# An antibody Fv against a VapC family toxin

The binder covers a surface of helices and adjoining loops on a VapC family toxin from an alphaproteobacterial type II toxin-antitoxin system. This surface combines hydrophobic side chains, charged residues and exposed backbone.

Target sequence: MLLLDTCAVIWIAHGDPIRRPASGALTEPSRPDLAIFVSPMTAWEIAMLAAKNRISLSLNPEIWFDRFCALPGVTLARMPPSVLVASCSLPGSPPADPVDRILAATARAFGYTLVTRDRRLLDYGAEGHVRAMEC

Starting design: VH: EVQLQQSGAELVKPGASVKLSCTSSGFTYGFDILQWVKQRPEEGLEWIGRINLYLLMLKYDPKFQGKATITVDTSSNTAYLQLNSLTSEDTALYYCTRSLYSRGTLLHYWGQGTLVTVSA VL: DIQMTQSPASLSASVGETVTITCRASGNIYKYLSWFQQKQGKSPQLLVYSASNLADGVPSRFSGSGSGTQYSLKINSLQPEDFGTYYCQHHFFGPSTFGGGTKLEIK

Backbone model:
């Protein structure tokens, strides 16, 4: 079970090739071990990037995000208050960025593996407090 | 098998705009990417940009920003390339291409190309 | 943005010879590279994707290899139908740029 960070979502949406196992999840959506999850925080980040003209969307950001979540094998991750609270007290040397902390807390709470190119999240994964892999 | 049918040759004057079309037998769900490629006479291939046919996410080469606009009409399975402020440098053959994965294999199709001639 | 440097720009060879065409990327493209063949007056056609996977219907005398920034297309035992122009294209981040092309001519 994989949890994408926002950069990974954008990369996939641009049609950039992705590495296994994330590429397998998008081509074999019936395999539950390859299921892809996205955080509600990614909707916020996509909307902010579009508002700042850092990315260009042809659709309203909410419609766009809903379409991404409607892809086979993609599921919107839950974000209960307990995950948000846990993000403030992560063990080890967690990233400082609030969204990175929420992603790490989400992955820990539900047993997801983070898929990211963010060095800070990968370094946190190397400490053993969350599973992370480079895409 | 996917087939890409491009619109016919265009003869246009400098400063005008032109809109080229590329119709396929159908867009598939997911990561189905349509791209536009320019080839000047006796020259190599230049990538213009691409669109994700489902998410409508666009990417352009910086040198075509402002020159080219890619759009899609999903009801007619047609992609468009609009070229603005035409000059002699825009005289070229323009291809649409389509890439998709099927069971781990990349399928890649090219249209027949549309010749655009810009002359005074 | 990643730029592709393709060499040689032209190449003369005889039927039966083995040739190698190379592409160098300005940064790591992690094997996200395709090779295309374009015959005179025709649209390009895919030969190789993901650096080393042959597209359907491509003869086994074609092979792709490489990693990181260095990639090669090898054609063993050239046939008359192999003459034409060859292009690489990366599919990593940013614009998916092409190499400058290699024109393969009969000697």
């Amino acid at each position: 079970m994989l949890l994408l960070d926002t950069c990974a979502v954008i990369w996939i949406a641009h049609g950039d090739p992705i590495r296994r196992p994330a590429s397998g999840a998008l081509t074999e959506p019936s395999r539950p071990d390859l299921a892809i999850f996205v955080s509600p925080m990614t909707a916020w980040e996509i909307a902010m990037l579009a508002a700042k003209n850092r990315i260009s969307l042809s659709l309203n950001p909410e419609i766009w995000f809903d379409r991404f979540c409607a892809l086979p094998g993609v599921t919107l991750a839950r974000m209960p208050p307990s995950v948000l609270v846990a993000s403030c007290s992560l063990p080890g040397s967690p990233p400082a960025d609030p969204v990175d902390r929420i992603l790490a807390a989400t992955a820990r709470a539900f047993g997801y593996t983070l898929v990211t190119r963010d060095r800070r999240l990968l370094d946190y994964g190397a400490e053993g407090h969350v599973r992370a892999m480079e895409c | 098998e996917v087939q890409l049918q491009q619109s016919g040759a265009e003869l246009v004057k400098p400063g005008a705009s032109v809109k080229l079309s590329c119709t396929s037998s159908g867009f598939t769900y997911g990561f189905d990417i349509l791209q536009w490629v320019k080839q000047r006479p006796e020259e190599g291939l230049e990538w213009i940009g691409r669109i994700n046919l489902y998410l409508l996410m666009l990417k352009y080469d910086p040198k075509f920003q402002g020159k080219a606009t890619i759009t899609v009409d999903t009801s007619s399975n047609t992609a468009y390339l609009q070229l603005n402020s035409l000059t002699s440098e825009d005289t070229a053959l323009y291809y649409c291409t389509r890439s998709l994965y099927s069971r781990g294999t990349l399928l890649h199709y090219w249209g027949q190309g549309t010749l655009v001639t810009v002359s005074a | 943005d990643i730029q592709m440097t393709q060499s040689p720009a032209s190449l003369s060879a005889s039927v039966g010879e083995t040739v190698t065409i190379t592409c160098r990327a300005s940064g790591n493209i992690y094997k996200y590279l395709s090779w295309f063949q374009q015959k005179q007056g025709k649209s390009p056609q895919l030969l190789v994707y993901s650096a080393s996977n042959l597209a359907d219907g491509v003869p086994s005398r074609f092979s792709g290899s490489g990693s990181g920034t260095q990639y090669s297309l090898k054609i063993n035992s050239l046939q008359p139908e192999d003459f034409g122009t060859y292009y690489c294209q990366h599919h990593f981040f940013g614009p998916s740029t092409f190499g400058g092309g290699t024109k393969l001519e009969i000697k």

All structures and changes in binding described here are predicted, not measured. HC and LC mark the binder's heavy and light chains, each numbered sequentially; residues without either label are the target's. Each variant is built on the incumbent, the best design so far.

## Contacts across the CDR loops

Q: How does LC tyrosine 32 to leucine, in CDR-L1, affect binding?

A: Unfavourably: predicted binding suffers. The tyrosine rests against Pro17 and hydrogen-bonds to the Ile18 backbone. The variant cannot be placed reliably, perhaps because leucine lacks a flat ring to lay against proline.

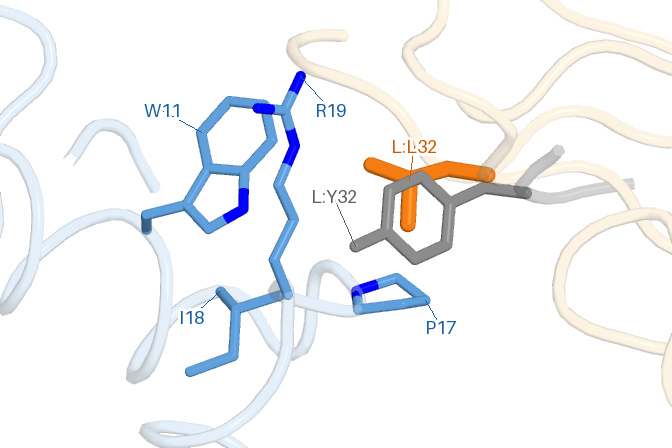
LC tyrosine 32 (gray) to leucine (orange), with the target's Trp11, Pro17, Ile18 and Arg19 in blue. Here and below, any dashes link polar atoms that lie close in one sampled model; only those that persist from model to model count as bonds in the text.

Q: Does HC arginine 50 to tyrosine with HC asparagine 52 to proline, both in CDR-H2, outperform the incumbent?

A: No, it is predicted to underperform. The arginine forms a salt bridge with Asp16 and hydrogen-bonds to the His14 backbone, while the asparagine bonds to the Ala13 backbone. The new contacts are uncertain, but losing a charge and hydrogen-bond donors plausibly hurts.

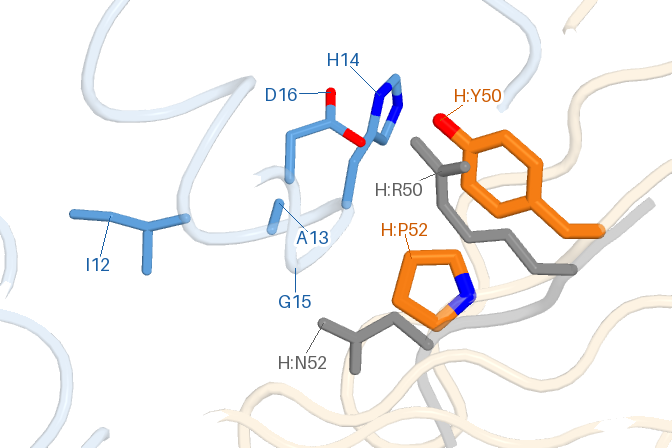
HC arginine 50 to tyrosine and asparagine 52 to proline, beside Ala13, His14 and Asp16.

Q: Which binds more strongly, the incumbent or the CDR-H2 variant HC leucine 56 to threonine with HC lysine 59 to threonine?

A: The incumbent, by prediction. The leucine meets Leu59 and the lysine lies against His14. The shorter threonines may not reach, though their placement is unresolved.

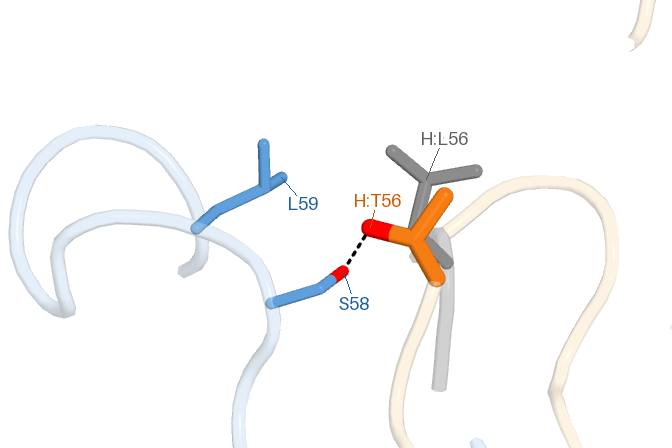
HC leucine 56 to threonine, near Ser58 and Leu59.

Q: Is binding enhanced by HC tyrosine 101 to serine, in CDR-H3, with LC tyrosine 32 to glycine?

A: No, predicted binding is diminished. The rings that contact Thr27 and Pro17, respectively, are both removed. No dependable bound structure emerges, and either loss could contribute.

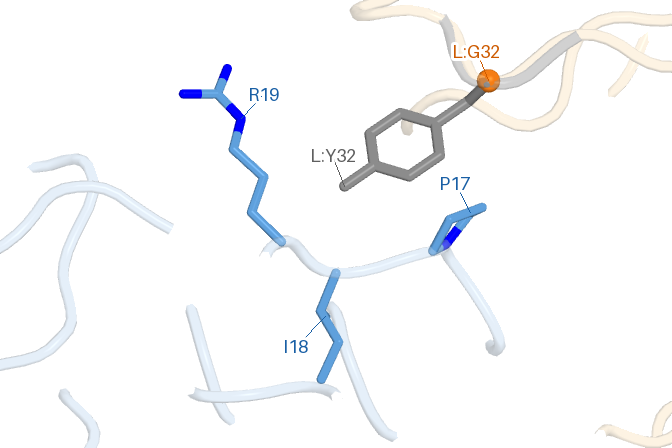
LC tyrosine 32 to glycine, laid onto the earlier design's pose, near Pro17, Ile18 and Arg19.

Q: What is the effect of HC glycine 30 to aspartate, in CDR-H1, with HC leucine 55 to valine, in CDR-H2?

A: Unfavourable: modelled binding suffers. The glycine only grazes Leu71, but the leucine nestles among Ala13, Trp64, Arg67 and Phe68, its backbone hydrogen-bonded to Trp64. Valine may underfill this largely hydrophobic site, although the new geometry is uncertain and aspartate could also matter.

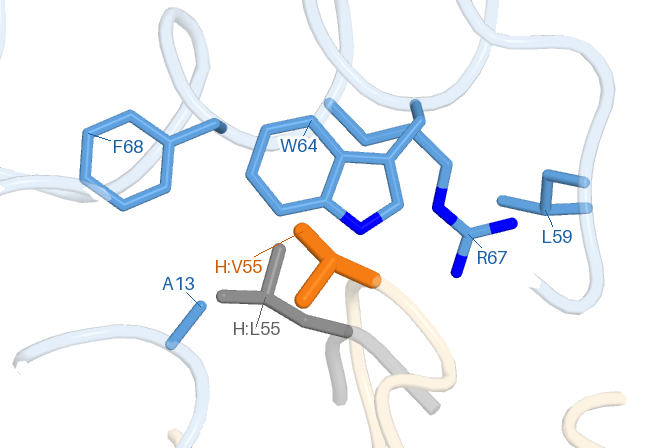
HC leucine 55 to valine, among Ala13, Trp64, Arg67 and Phe68.

Q: Does HC tyrosine 101 to serine with LC histidine 91 to leucine, the latter in CDR-L3, outperform the incumbent?

A: No, it is expected to underperform. The tyrosine leans on Thr27 and the histidine just brushes Pro17. Without a reliable model of the variant, the cause stays open.

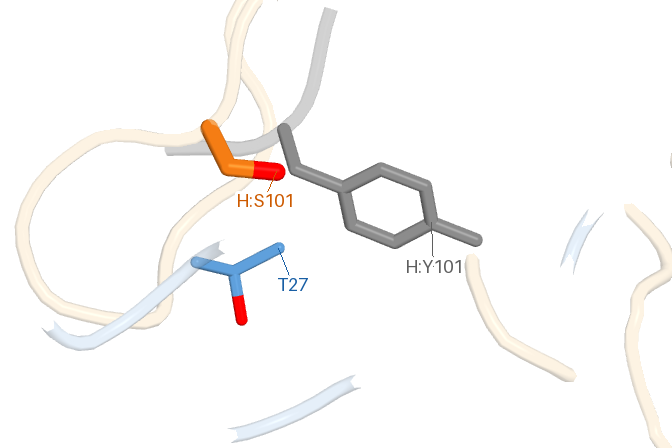
HC tyrosine 101 to serine, beside Thr27.

Q: How does HC phenylalanine 31 to arginine, in CDR-H1, with HC leucine 56 to lysine rank against the incumbent?

A: The incumbent is predicted to bind more strongly. The original side chains touch Leu26 and Leu59, respectively. Charged replacements may suit these nonpolar neighbours poorly, but their contacts cannot be established.

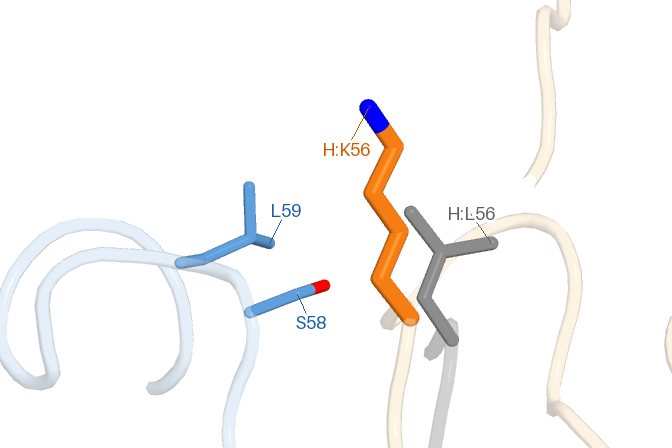
HC leucine 56 to lysine, near Ser58 and Leu59.

Q: Is binding enhanced by LC histidine 91 to tyrosine?

A: No, computed binding is diminished. The histidine's marginal contact with Pro17 explains little, and the variant has no clear placement. A larger ring might disturb the loop.

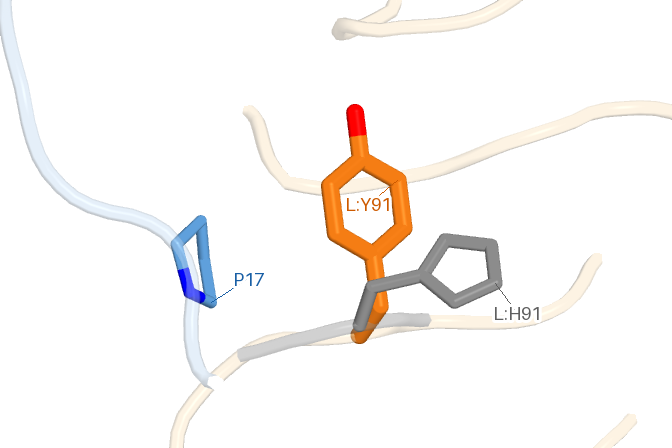
LC histidine 91 to tyrosine, beside Pro17.

## CDR-H2 and the surrounding contacts

Q: How does HC leucine 58 to alanine, in CDR-H2, affect binding?

A: Favourably: predicted binding improves, and this variant becomes the incumbent. Both side chains merely skim His14, and HC Tyr29 loses its packing against Leu71 and Pro72, so the contacts do not explain the gain.

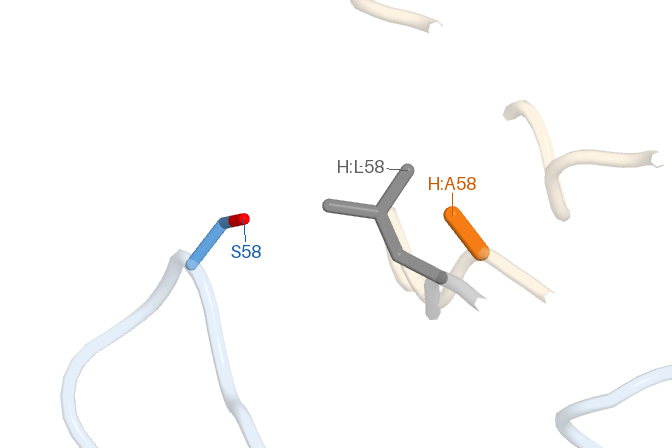
HC leucine 58 to alanine, near Ser58.

Q: Does HC leucine 55 to tryptophan with LC glycine 94 to asparagine, the latter in CDR-L3, outperform the incumbent?

A: No, it is predicted to fall far short. The leucine fills the site beside Trp64 and Phe68, whereas the glycine hardly meets Asp16. Tryptophan may be too bulky, but the bound arrangement is unresolved and asparagine may share the blame.

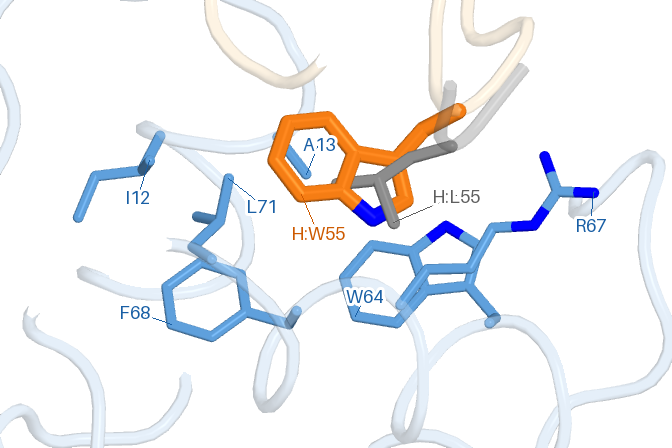
HC leucine 55 to tryptophan, among Ala13, Trp64, Arg67 and Phe68.

Q: How does HC isoleucine 33 to phenylalanine, in CDR-H1, with LC phenylalanine 92 to tyrosine, in CDR-L3, rank against the incumbent?

A: The variant is predicted to bind far more strongly and is carried forward. Where isoleucine contacts only Gly15, phenylalanine spans Ala13, His14 and Gly15. LC Tyr92 keeps the contact with Pro17. HC Tyr54 and HC Leu56 gain hydrogen bonds to the backbones of Arg67 and Ser58, respectively, while HC Tyr101 leaves Thr27 and LC Tyr32 loses its bond to Ile18. Broader coverage by the new ring may help, though neither substitution is tested alone.

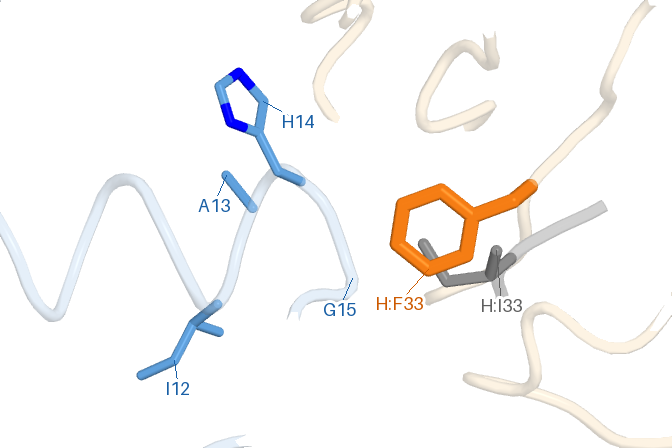
HC isoleucine 33 to phenylalanine, beside Ala13, His14 and Gly15.

Q: Is binding enhanced by HC alanine 58 to tyrosine?

A: No, predicted binding is greatly diminished. In the current incumbent, the alanine shares a backbone-to-backbone hydrogen bond with Ser56. Tyrosine presses against Ser56 instead, and LC Phe93 loses contact with Pro17. Since alanine also beats leucine, a small side chain may let the backbones approach.

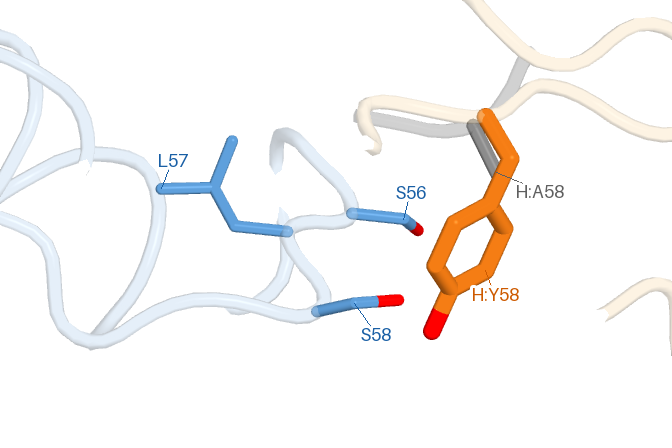
HC alanine 58 to tyrosine, near Ser56, Leu57 and Ser58.

## Around the target's Trp11 to Pro17 stretch

Q: What is the effect of HC phenylalanine 31 to asparagine with HC serine 102 to lysine, the latter in CDR-H3?

A: Favourable: predicted binding improves, and both substitutions are kept. The phenylalanine by now lies against Ile12 and Leu71, while the serine has no stable partner. Neither replacement holds a lasting target contact, and HC Met57 loses Ala13, leaving the gain unexplained.

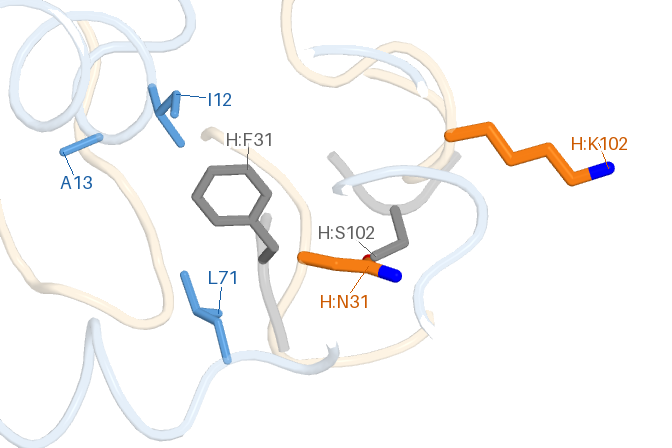
HC phenylalanine 31 to asparagine and serine 102 to lysine, with Ile12, Ala13 and Leu71.

Q: Does HC threonine 105 to glycine, in CDR-H3, outperform the incumbent?

A: No, it underperforms in the prediction. Threonine sits against Gly15, whereas glycine makes no persistent contact. Removing the side chain probably leaves a gap or loosens the loop.

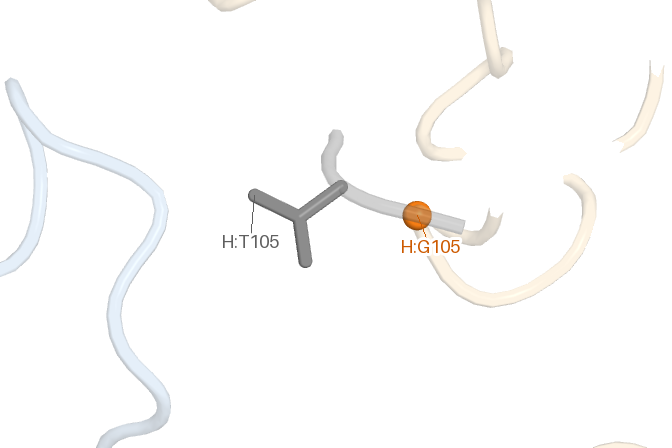
HC threonine 105 to glycine, with the old binder laid onto the new pose and no target residue near enough to draw.

Q: Which binds more strongly, the incumbent or LC tyrosine 32 to glycine with LC phenylalanine 93 to histidine, the latter in CDR-L3?

A: The incumbent, by prediction. Glycine gives up the tyrosine's contact with Pro17. The phenylalanine covers Trp11, Asp16, Pro17 and Arg117, but histidine only grazes Asp16 and Pro17. HC Thr105 also loses Gly15. Reduced aromatic packing is a likely cause.

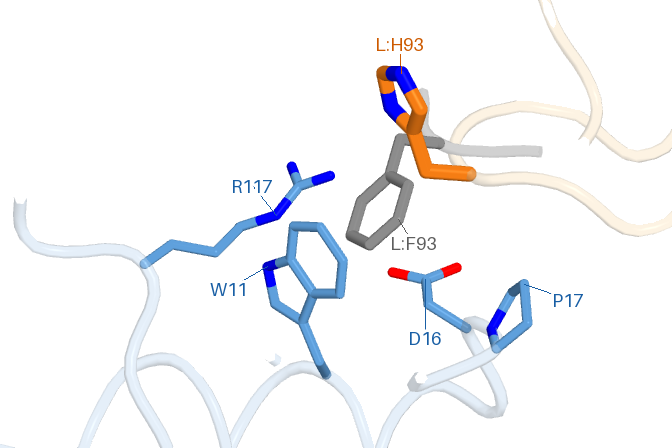
LC phenylalanine 93 to histidine, near Trp11, Asp16, Pro17 and Arg117.

Q: Is binding enhanced by HC methionine 57 to glycine, in CDR-H2?

A: No, modelled binding is diminished. Methionine reaches among His14, Ile55, Leu57 and Trp64, while glycine scarcely meets Ser58. HC Lys59 loses His14, although HC Tyr29 regains Pro72. The long, flexible side chain appears to fill a mostly nonpolar space.

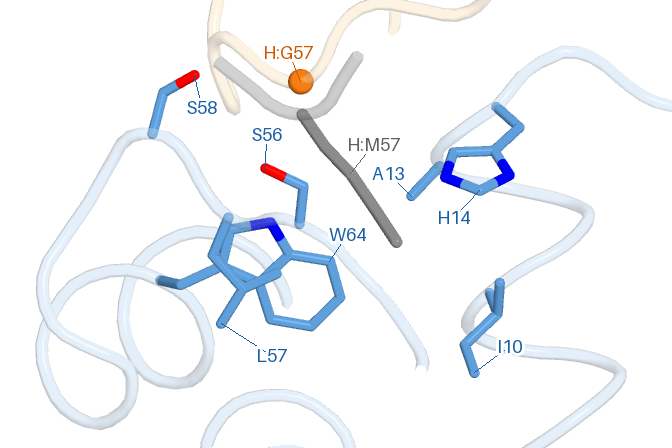
HC methionine 57 to glycine, near His14, Leu57, Ser58 and Trp64.

Q: How does HC phenylalanine 33 to valine with HC asparagine 52 to tryptophan affect binding?

A: Very unfavourably: predicted binding suffers badly. The phenylalanine covers Ala13 through Gly15, and the asparagine hydrogen-bonds to the Ala13 backbone. The variant cannot be positioned with confidence; valine may cover too little, and tryptophan may crowd the backbone.

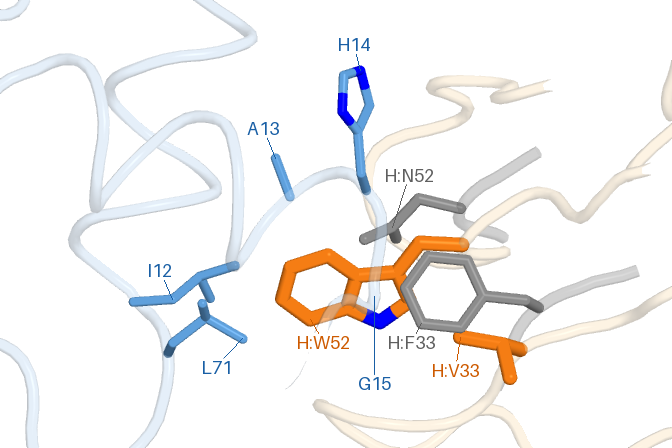
HC phenylalanine 33 to valine and asparagine 52 to tryptophan, near Ala13, His14, Gly15 and Leu71.

## The whole interface

The best design carries HC leucine 58 to alanine, HC isoleucine 33 to phenylalanine, LC phenylalanine 92 to tyrosine, HC phenylalanine 31 to asparagine and HC serine 102 to lysine. Its interface is confidently modelled, and its predicted binding is far better than the starting design's.

Final design: VH: EVQLQQSGAELVKPGASVKLSCTSSGFTYGNDFLQWVKQRPEEGLEWIGRINLYLLMAKYDPKFQGKATITVDTSSNTAYLQLNSLTSEDTALYYCTRSLYKRGTLLHYWGQGTLVTVSA VL: DIQMTQSPASLSASVGETVTITCRASGNIYKYLSWFQQKQGKSPQLLVYSASNLADGVPSRFSGSGSGTQYSLKINSLQPEDFGTYYCQHHYFGPSTFGGGTKLEIK

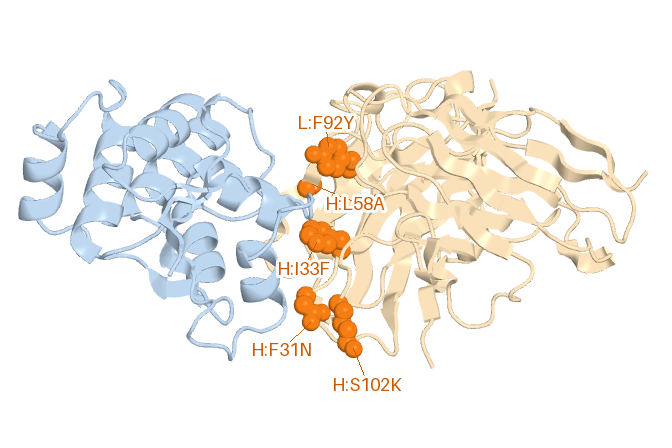
The final complex, with the target pale blue, the binder pale orange and side chains that differ from the start as orange spheres.

Along Ala13 to Pro17, the predictions favour aromatic cover combined with polar anchors. HC Phe33 spans Ala13 to Gly15, HC Thr105 adds contact with Gly15, and LC Tyr32, LC Tyr92 and LC Phe93 gather around Pro17. HC Arg50 and HC Asn52 hydrogen-bond to exposed backbone, while HC Arg50 and HC Lys59 pair their positive charges with Asp16.

Around Trp64, they favour medium-sized hydrophobic side chains at HC Leu55 and HC Met57, supported by HC Tyr54 and HC Leu56, with a small residue at HC position 58.

They disfavour bulk at HC position 58 and trimming contact residues to glycine. Paired substitutions also suggest avoiding a change of size at HC Leu55 or the loss of the polar anchors.